# Binder design against a Coenzyme Q-binding protein COQ10 START domain-containing protein

The target was the Coenzyme Q-binding protein COQ10 START domain-containing protein from Candidatus Desantisbacteria, or possibly one domain of it.

Target sequence: MIYRKESIIIHEKLNMVFEKAQDIATSLKHVSAYKKVEILGQQGDKITHRSIISLWGIPVSYTSETVIKKNESIQHEQINGPLVGLKTEYWFDAVGEGTRVAINHQIDMKIPLIGKWMEGIVYAMVIRSLAKKCLSQLKCRCGG

Starting minibinder sequence: GKSVDEQILEAFEDFLSFMVDAVARILREAEEDEDDEDSAEEVRERIEEAFAGGFLLFLDRANDIIKAAQ

Predicted starting complex, target first:
Amino acid sequence: MIYRKESIIIHEKLNMVFEKAQDIATSLKHVSAYKKVEILGQQGDKITHRSIISLWGIPVSYTSETVIKKNESIQHEQINGPLVGLKTEYWFDAVGEGTRVAINHQIDMKIPLIGKWMEGIVYAMVIRSLAKKCLSQLKCRCGG
Amino acid sequence: GKSVDEQILEAFEDFLSFMVDAVARILREAEEDEDDEDSAEEVRERIEEAFAGGFLLFLDRANDIIKAAQ
Repeated sequence: MIYRKESIIIHEKLNMVFEKAQDIATSLKHVSAYKKVEILGQQGDKITHRSIISLWGIPVSYTSETVIKKNESIQHEQINGPLVGLKTEYWFDAVGEGTRVAINHQIDMKIPLIGKWMEGIVYAMVIRSLAKKCLSQLKCRCGG
Repeated sequence: GKSVDEQILEAFEDFLSFMVDAVARILREAEEDEDDEDSAEEVRERIEEAFAGGFLLFLDRANDIIKAAQ
């Protein structure tokens, strides 16, 4: 399923917001759940990175590939970890003198016995909270 | 032996058991912080964090079970 439910308006120019957002390691380490972010490699606009998060003391690790389209989008895909195939897309639009940053998620869980409605629960209980924190931290880094 | 479906179901049952224990612990600890108006919001956040961690761990196990069966 595709989810387009999280966005924020940041009162700063789009190019400045994007510059802060494209720094993957810095962006993620400002979210308290993230304990470690490693850049594993970069080829042009494609960045491979690994993260370790701690949720209620439970360590979880995953690896993602990120494609950057300057001043337009930042597109992540989890290639290893609990949510392999999760796509997370940041979209940037100028609105007045500020920037709207929207996060889209695409979830396609292929585990037997888990119905499509479980994707909604995973989004609501796991993904949405982290997305809100990521947007909030980006806003803070852009001066509030 | 156990089928892939049975192993995944058992892993999910372990997650549910973990959640029961986590919620019980979170509520007990919240009772120690009497008369804090932010207490309910804090409890919700802790339960959400426990769910996220536990469910992601379950997904890791389920993926391993599937991979092992291939």

All structures and binding changes described here were predicted by computer rather than measured.

1. The change R25->Q gave a variant predicted to bind about as tightly as the parent sequence, here the starting design. In the binder's first helix, R25 had rested against W56 in a target loop, which the shorter glutamine only grazed. Binder A22 also left that tryptophan, while binder R46 reached it. The change was not kept.

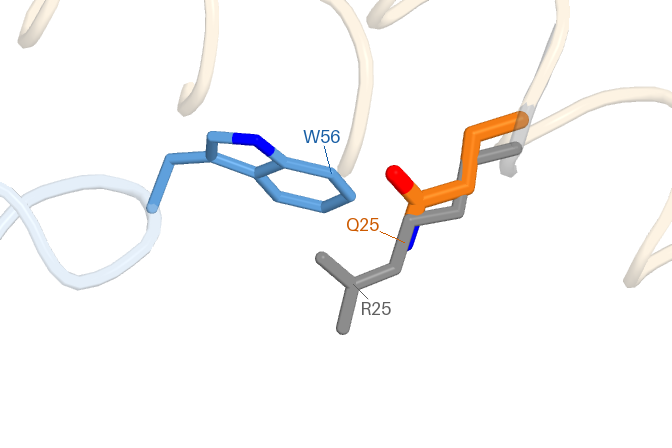
R25->Q beside target W56, with the old side chain gray, the new one orange and target residues blue. Only one of the repeated predictions is pictured each time, with dashes for its possible hydrogen bonds; the text goes by what most predictions agree on, which may be fewer bonds.

2. When I8->Y and A50->F were introduced, predicted binding fell sharply. I8, in the first helix, had lain against target I111 and P112, and A50, in the second, against target W56. The variant could not be placed reliably on the target and was dropped. Either aromatic ring may have crowded its site.

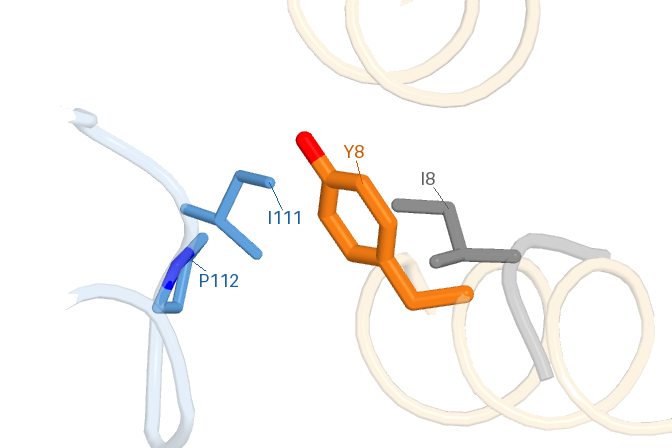
I8->Y with target I111 and P112.

3. Applied together, A50->G and F51->Y strongly disfavored modelled binding and were discarded. Binder F51 had met I121 and M125 on a target helix. Glycine removes the methyl group that touched target W56 and tends to loosen helices, while tyrosine adds a hydroxyl that is costly to bury. With no trustworthy complex, neither explanation could be checked.

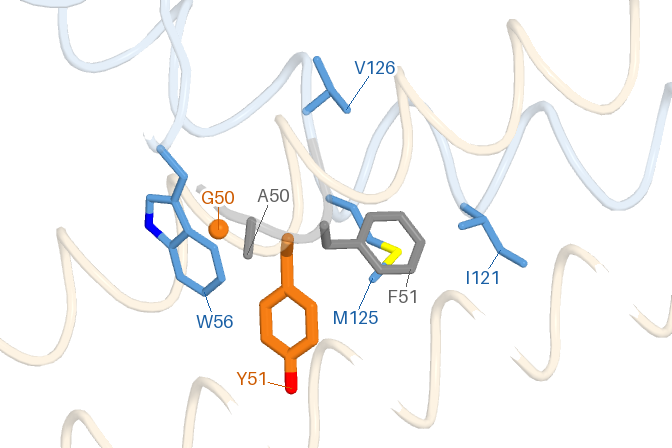
F51->Y and A50->G with target W56, I121, M125 and V126.

4. The I66->V change seemed to do little to predicted binding. Near the end of the binder's second helix, isoleucine had touched target I111 and P112. Valine, one carbon smaller, reached only P112, suggesting that the I111 contact was dispensable here. The parent sequence stayed.

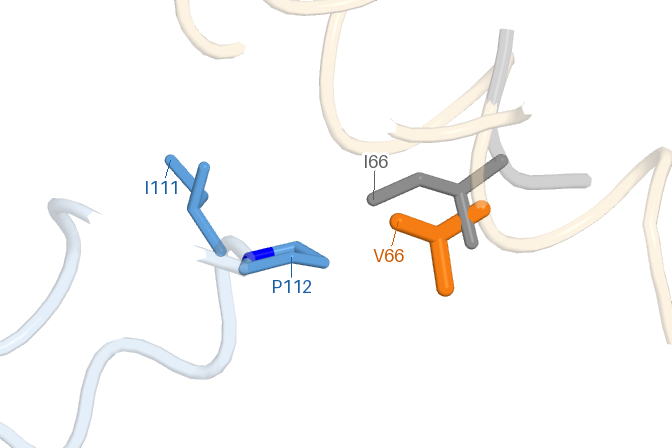
I66->V with target I111 and P112.

5. With A62->L, the binder was expected to hold the target about as well as before. Both side chains met target I111 from the second helix. Binder L59 gained target M109 and binder R46 gained W56, but binder I8 lost I111 and P112, and binder R25 lost W56. These shifts may have cancelled, and alanine was retained.

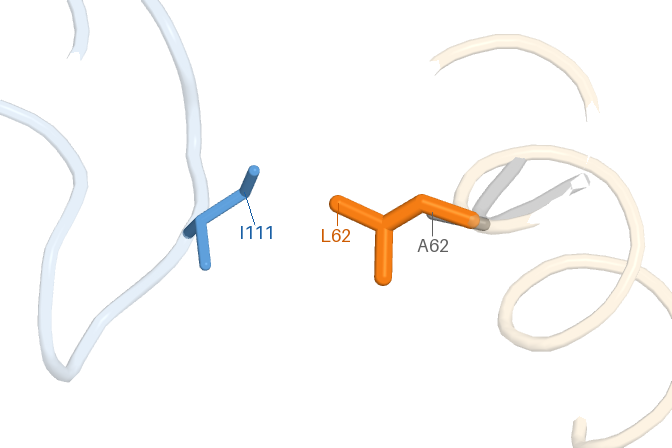
A62->L with target I111.

6. When R25->M and A50->M were introduced, computed binding declined. Both methionines touched target W56, as the original residues had, so the contacts did not explain the decline. Neither change could be blamed alone, and both were dropped.

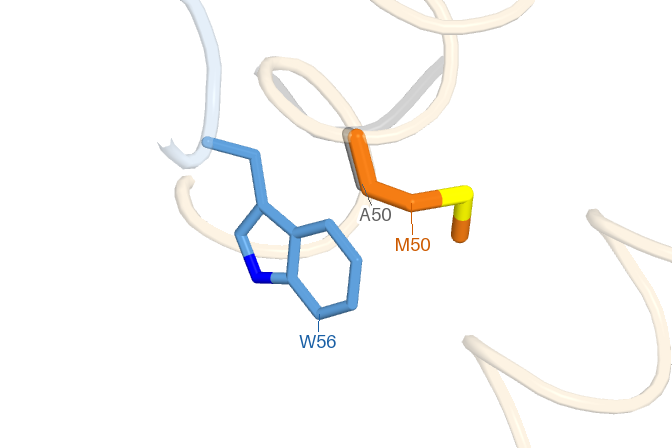
A50->M with target W56.

7. Applied to the parent sequence, F55->L favored predicted binding. From the binder's second helix, leucine met the same target helix residues as phenylalanine, M118 and V122, while binder L59 traded target L83 for M109. A smaller, still hydrophobic side chain may have let the helices fit together better. This variant became the parent sequence.

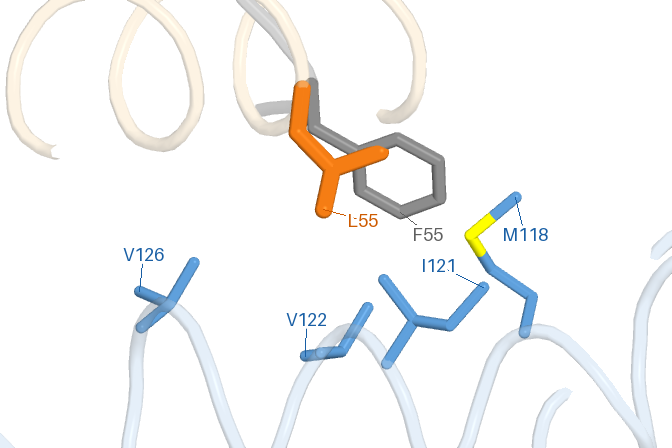
F55->L with target M118, I121, V122 and V126.

8. The A50->I change seemed to hurt modelled binding and was not kept. Isoleucine still touched target W56, but binder F18 no longer did. Made alone, this change pointed to a preference for alanine at position 50. Isoleucine's branched bulk may have disturbed the fit around the tryptophan.

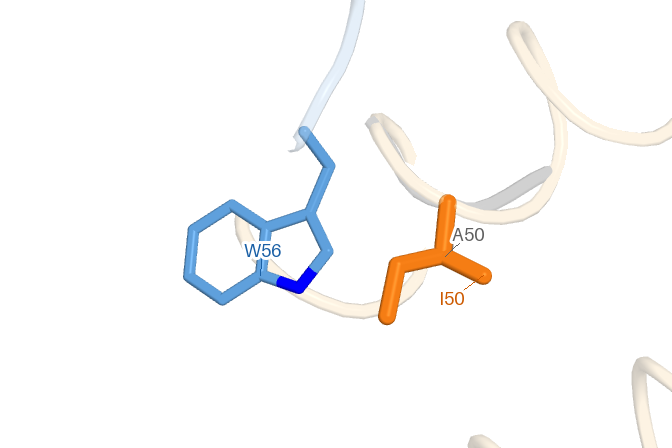
A50->I with target W56.

9. The D38->E variant was predicted to bind about as tightly as the parent sequence. The change lengthened a side chain in the second helix while preserving its negative charge, and neither residue made lasting contact with the target. Aspartate stayed.

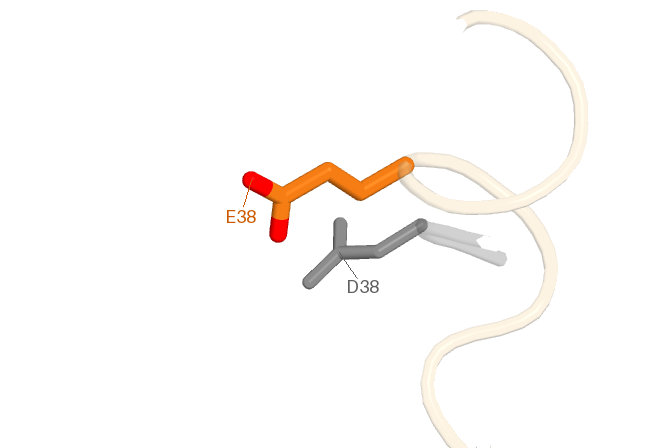
D38->E, with no target residue near enough to draw.

10. When E49->F and N63->Q were introduced into the second helix, predicted binding held steady. E49 had touched target L55 and W56 and hydrogen-bonded to the W56 backbone, whereas phenylalanine only leaned on W56. Glutamine exchanged N63's hydrogen bond to the target P82 backbone for packing against P82 and V84. A new hydrogen bond from binder K67 to target N80 may have offset these losses. Neither change was kept.

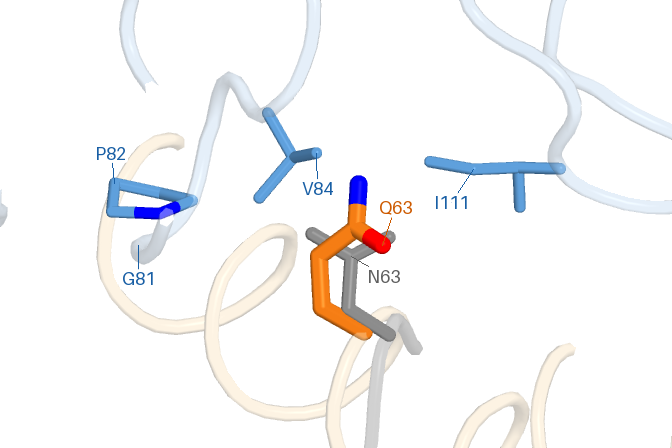
N63->Q with target G81, P82, V84 and I111.

11. Applied together, G1->H and D36->G were essentially neutral for computed binding. Both positions lay in binder loops and had no persistent contact with the target before or after, which fits the lack of effect. The parent sequence was unchanged.

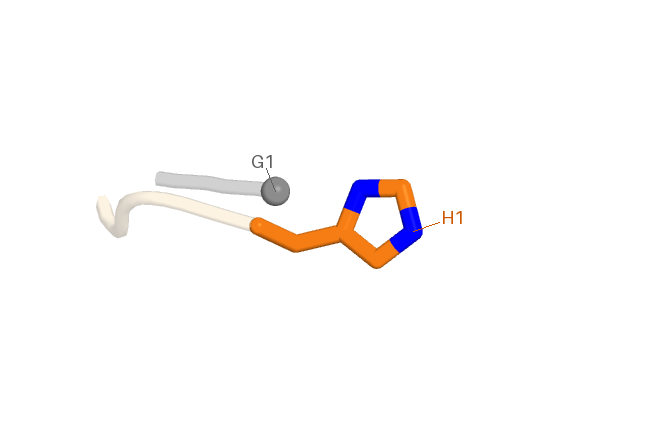
G1->H, with no target residue near enough to draw.

12. The A50->Y and L59->M changes seemed to hurt predicted binding severely and were discarded. Binder A50 had touched target W56, and binder L59 had sat against target P82 and M109. No dependable arrangement emerged for the variant. The earlier results at position 50 cast suspicion on the tyrosine, but L59->M was not tested alone.

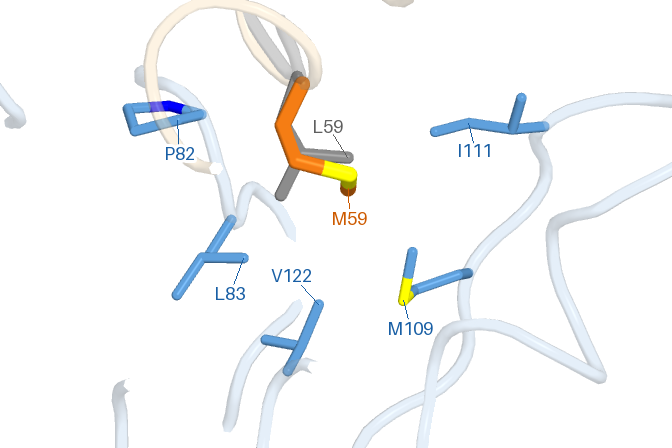
L59->M with target P82, L83, M109, I111 and V122.

13. With E42->V and G54->Y, both in the second helix, the binder was predicted to bind more tightly. Position 42 had no stable target contact either way. G54 had only brushed target I58, whereas tyrosine lay against both W56 and I58, which binder F18 no longer touched. A ring covering this hydrophobic patch was the likelier cause, though it was not isolated. Both changes entered the parent sequence.

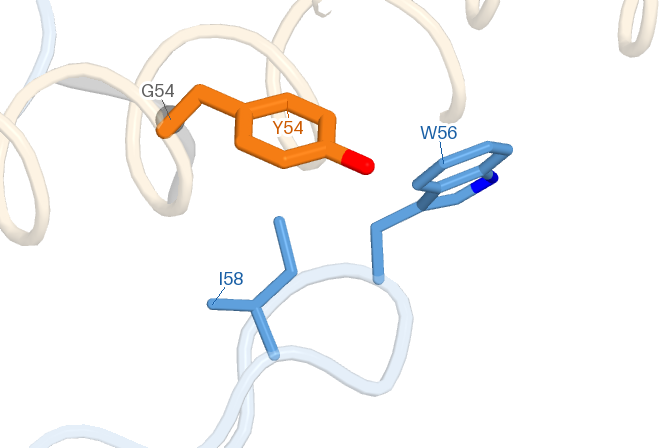
G54->Y with target W56 and I58.

14. When E13->R and L27->R were introduced into the first helix, modelled binding improved. Neither position touched the target consistently before or after, so contacts offered no explanation. The pair made an acidic binder less negative, which might have affected its fold or its long-range attraction to the target. Both were carried forward.

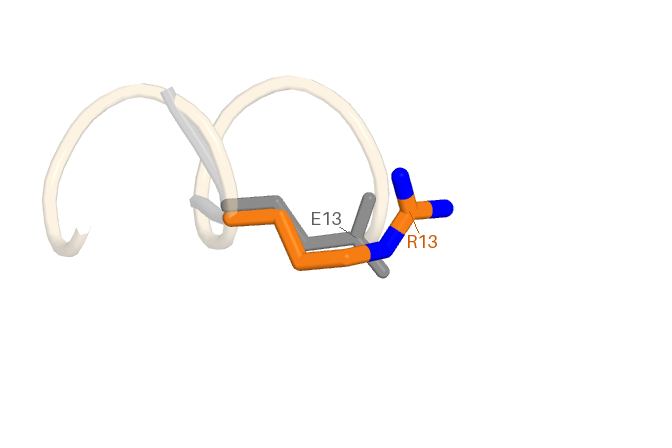
E13->R, with no target residue near enough to draw.

15. Applied to the new parent sequence, K2->P and R25->Q left expected binding about the same. Position 2, in the binder's opening loop, had no regular target contact with either residue. Glutamine lay against target W56 as arginine had, suggesting that this contact needed no charge. Neither change was adopted.

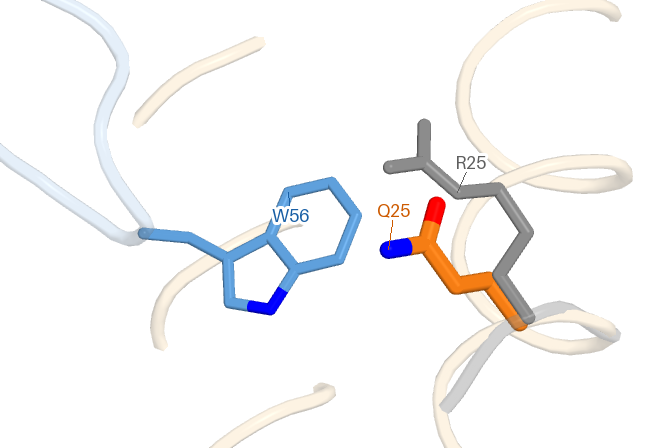
R25->Q with target W56.

16. The R46->K change seemed to make little difference to predicted binding. Both positively charged side chains only skimmed target W56 from the binder's second helix, so little was there to gain or lose. Arginine remained.

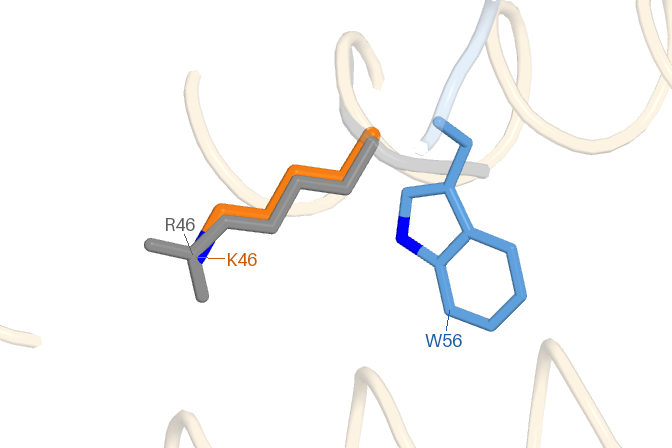
R46->K with target W56.

17. Tried on the current parent sequence, I66->V gave a binder computed to be about as tight. Valine again kept target P112 and lost I111, supporting the idea that this position tolerates slight trimming. It was not adopted.

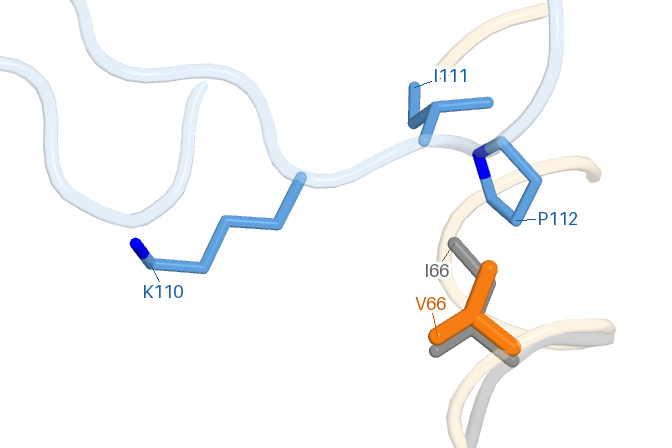
I66->V with target K110, I111 and P112.

18. When R25->Q was introduced alone into the current parent sequence, predicted binding held steady. Glutamine preserved the contact with target W56, presumably because either side chain can lay its carbon stem against the ring. The parent sequence kept its arginine.

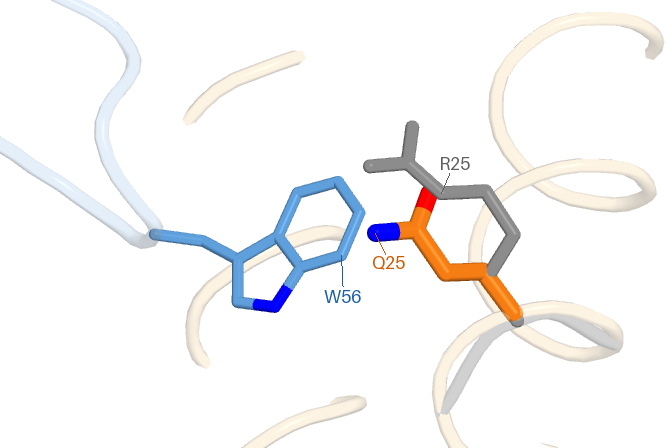
R25->Q with target W56.

The best design was variant 14, carrying E13->R, L27->R, E42->V, G54->Y and F55->L. It was predicted to bind far better than the starting design, with a confidently modelled interface.

Final sequence: GKSVDEQILEAFRDFLSFMVDAVARIRREAEEDEDDEDSAEVVRERIEEAFAGYLLLFLDRANDIIKAAQ

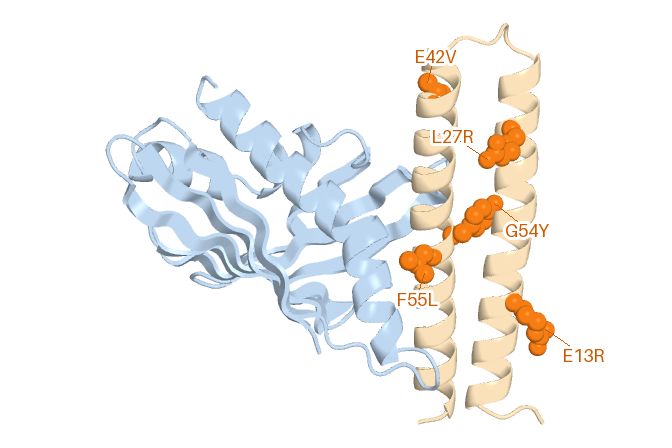
The final complex, with the target pale blue, the binder pale orange and side chains that differ from the start as orange spheres.

For this target, the predictions favor a largely hydrophobic face on the binder's second helix. Target W56 was surrounded by binder A22, R25, I26, E49, A50 and Y54, with Y54 and L57 covering target I58. Position 50 did best as alanine, and tyrosine at 54 belonged to an improving pair. Against the target helix, leucine was preferred over phenylalanine at binder position 55, with F51 nearby on target I121 and M125.

Binder L56 and L59 met the target loop around P82, while I8, F58, A62 and I66 met the stretch from target I111 to I114. These hydrophobic residues are reasonable to retain, though 62 tolerated leucine and 66 valine. Binder E49 and N63 supplied hydrogen bonds to the target backbone, but could be replaced together at little predicted cost. The arginines at 13 and 27 helped as a pair, for no clear reason.

Above all, the predictions argue against replacing binder A50, since every variant that did so fared worse. I8->Y, F51->Y and L59->M also warrant caution, although each appeared only alongside a change at position 50.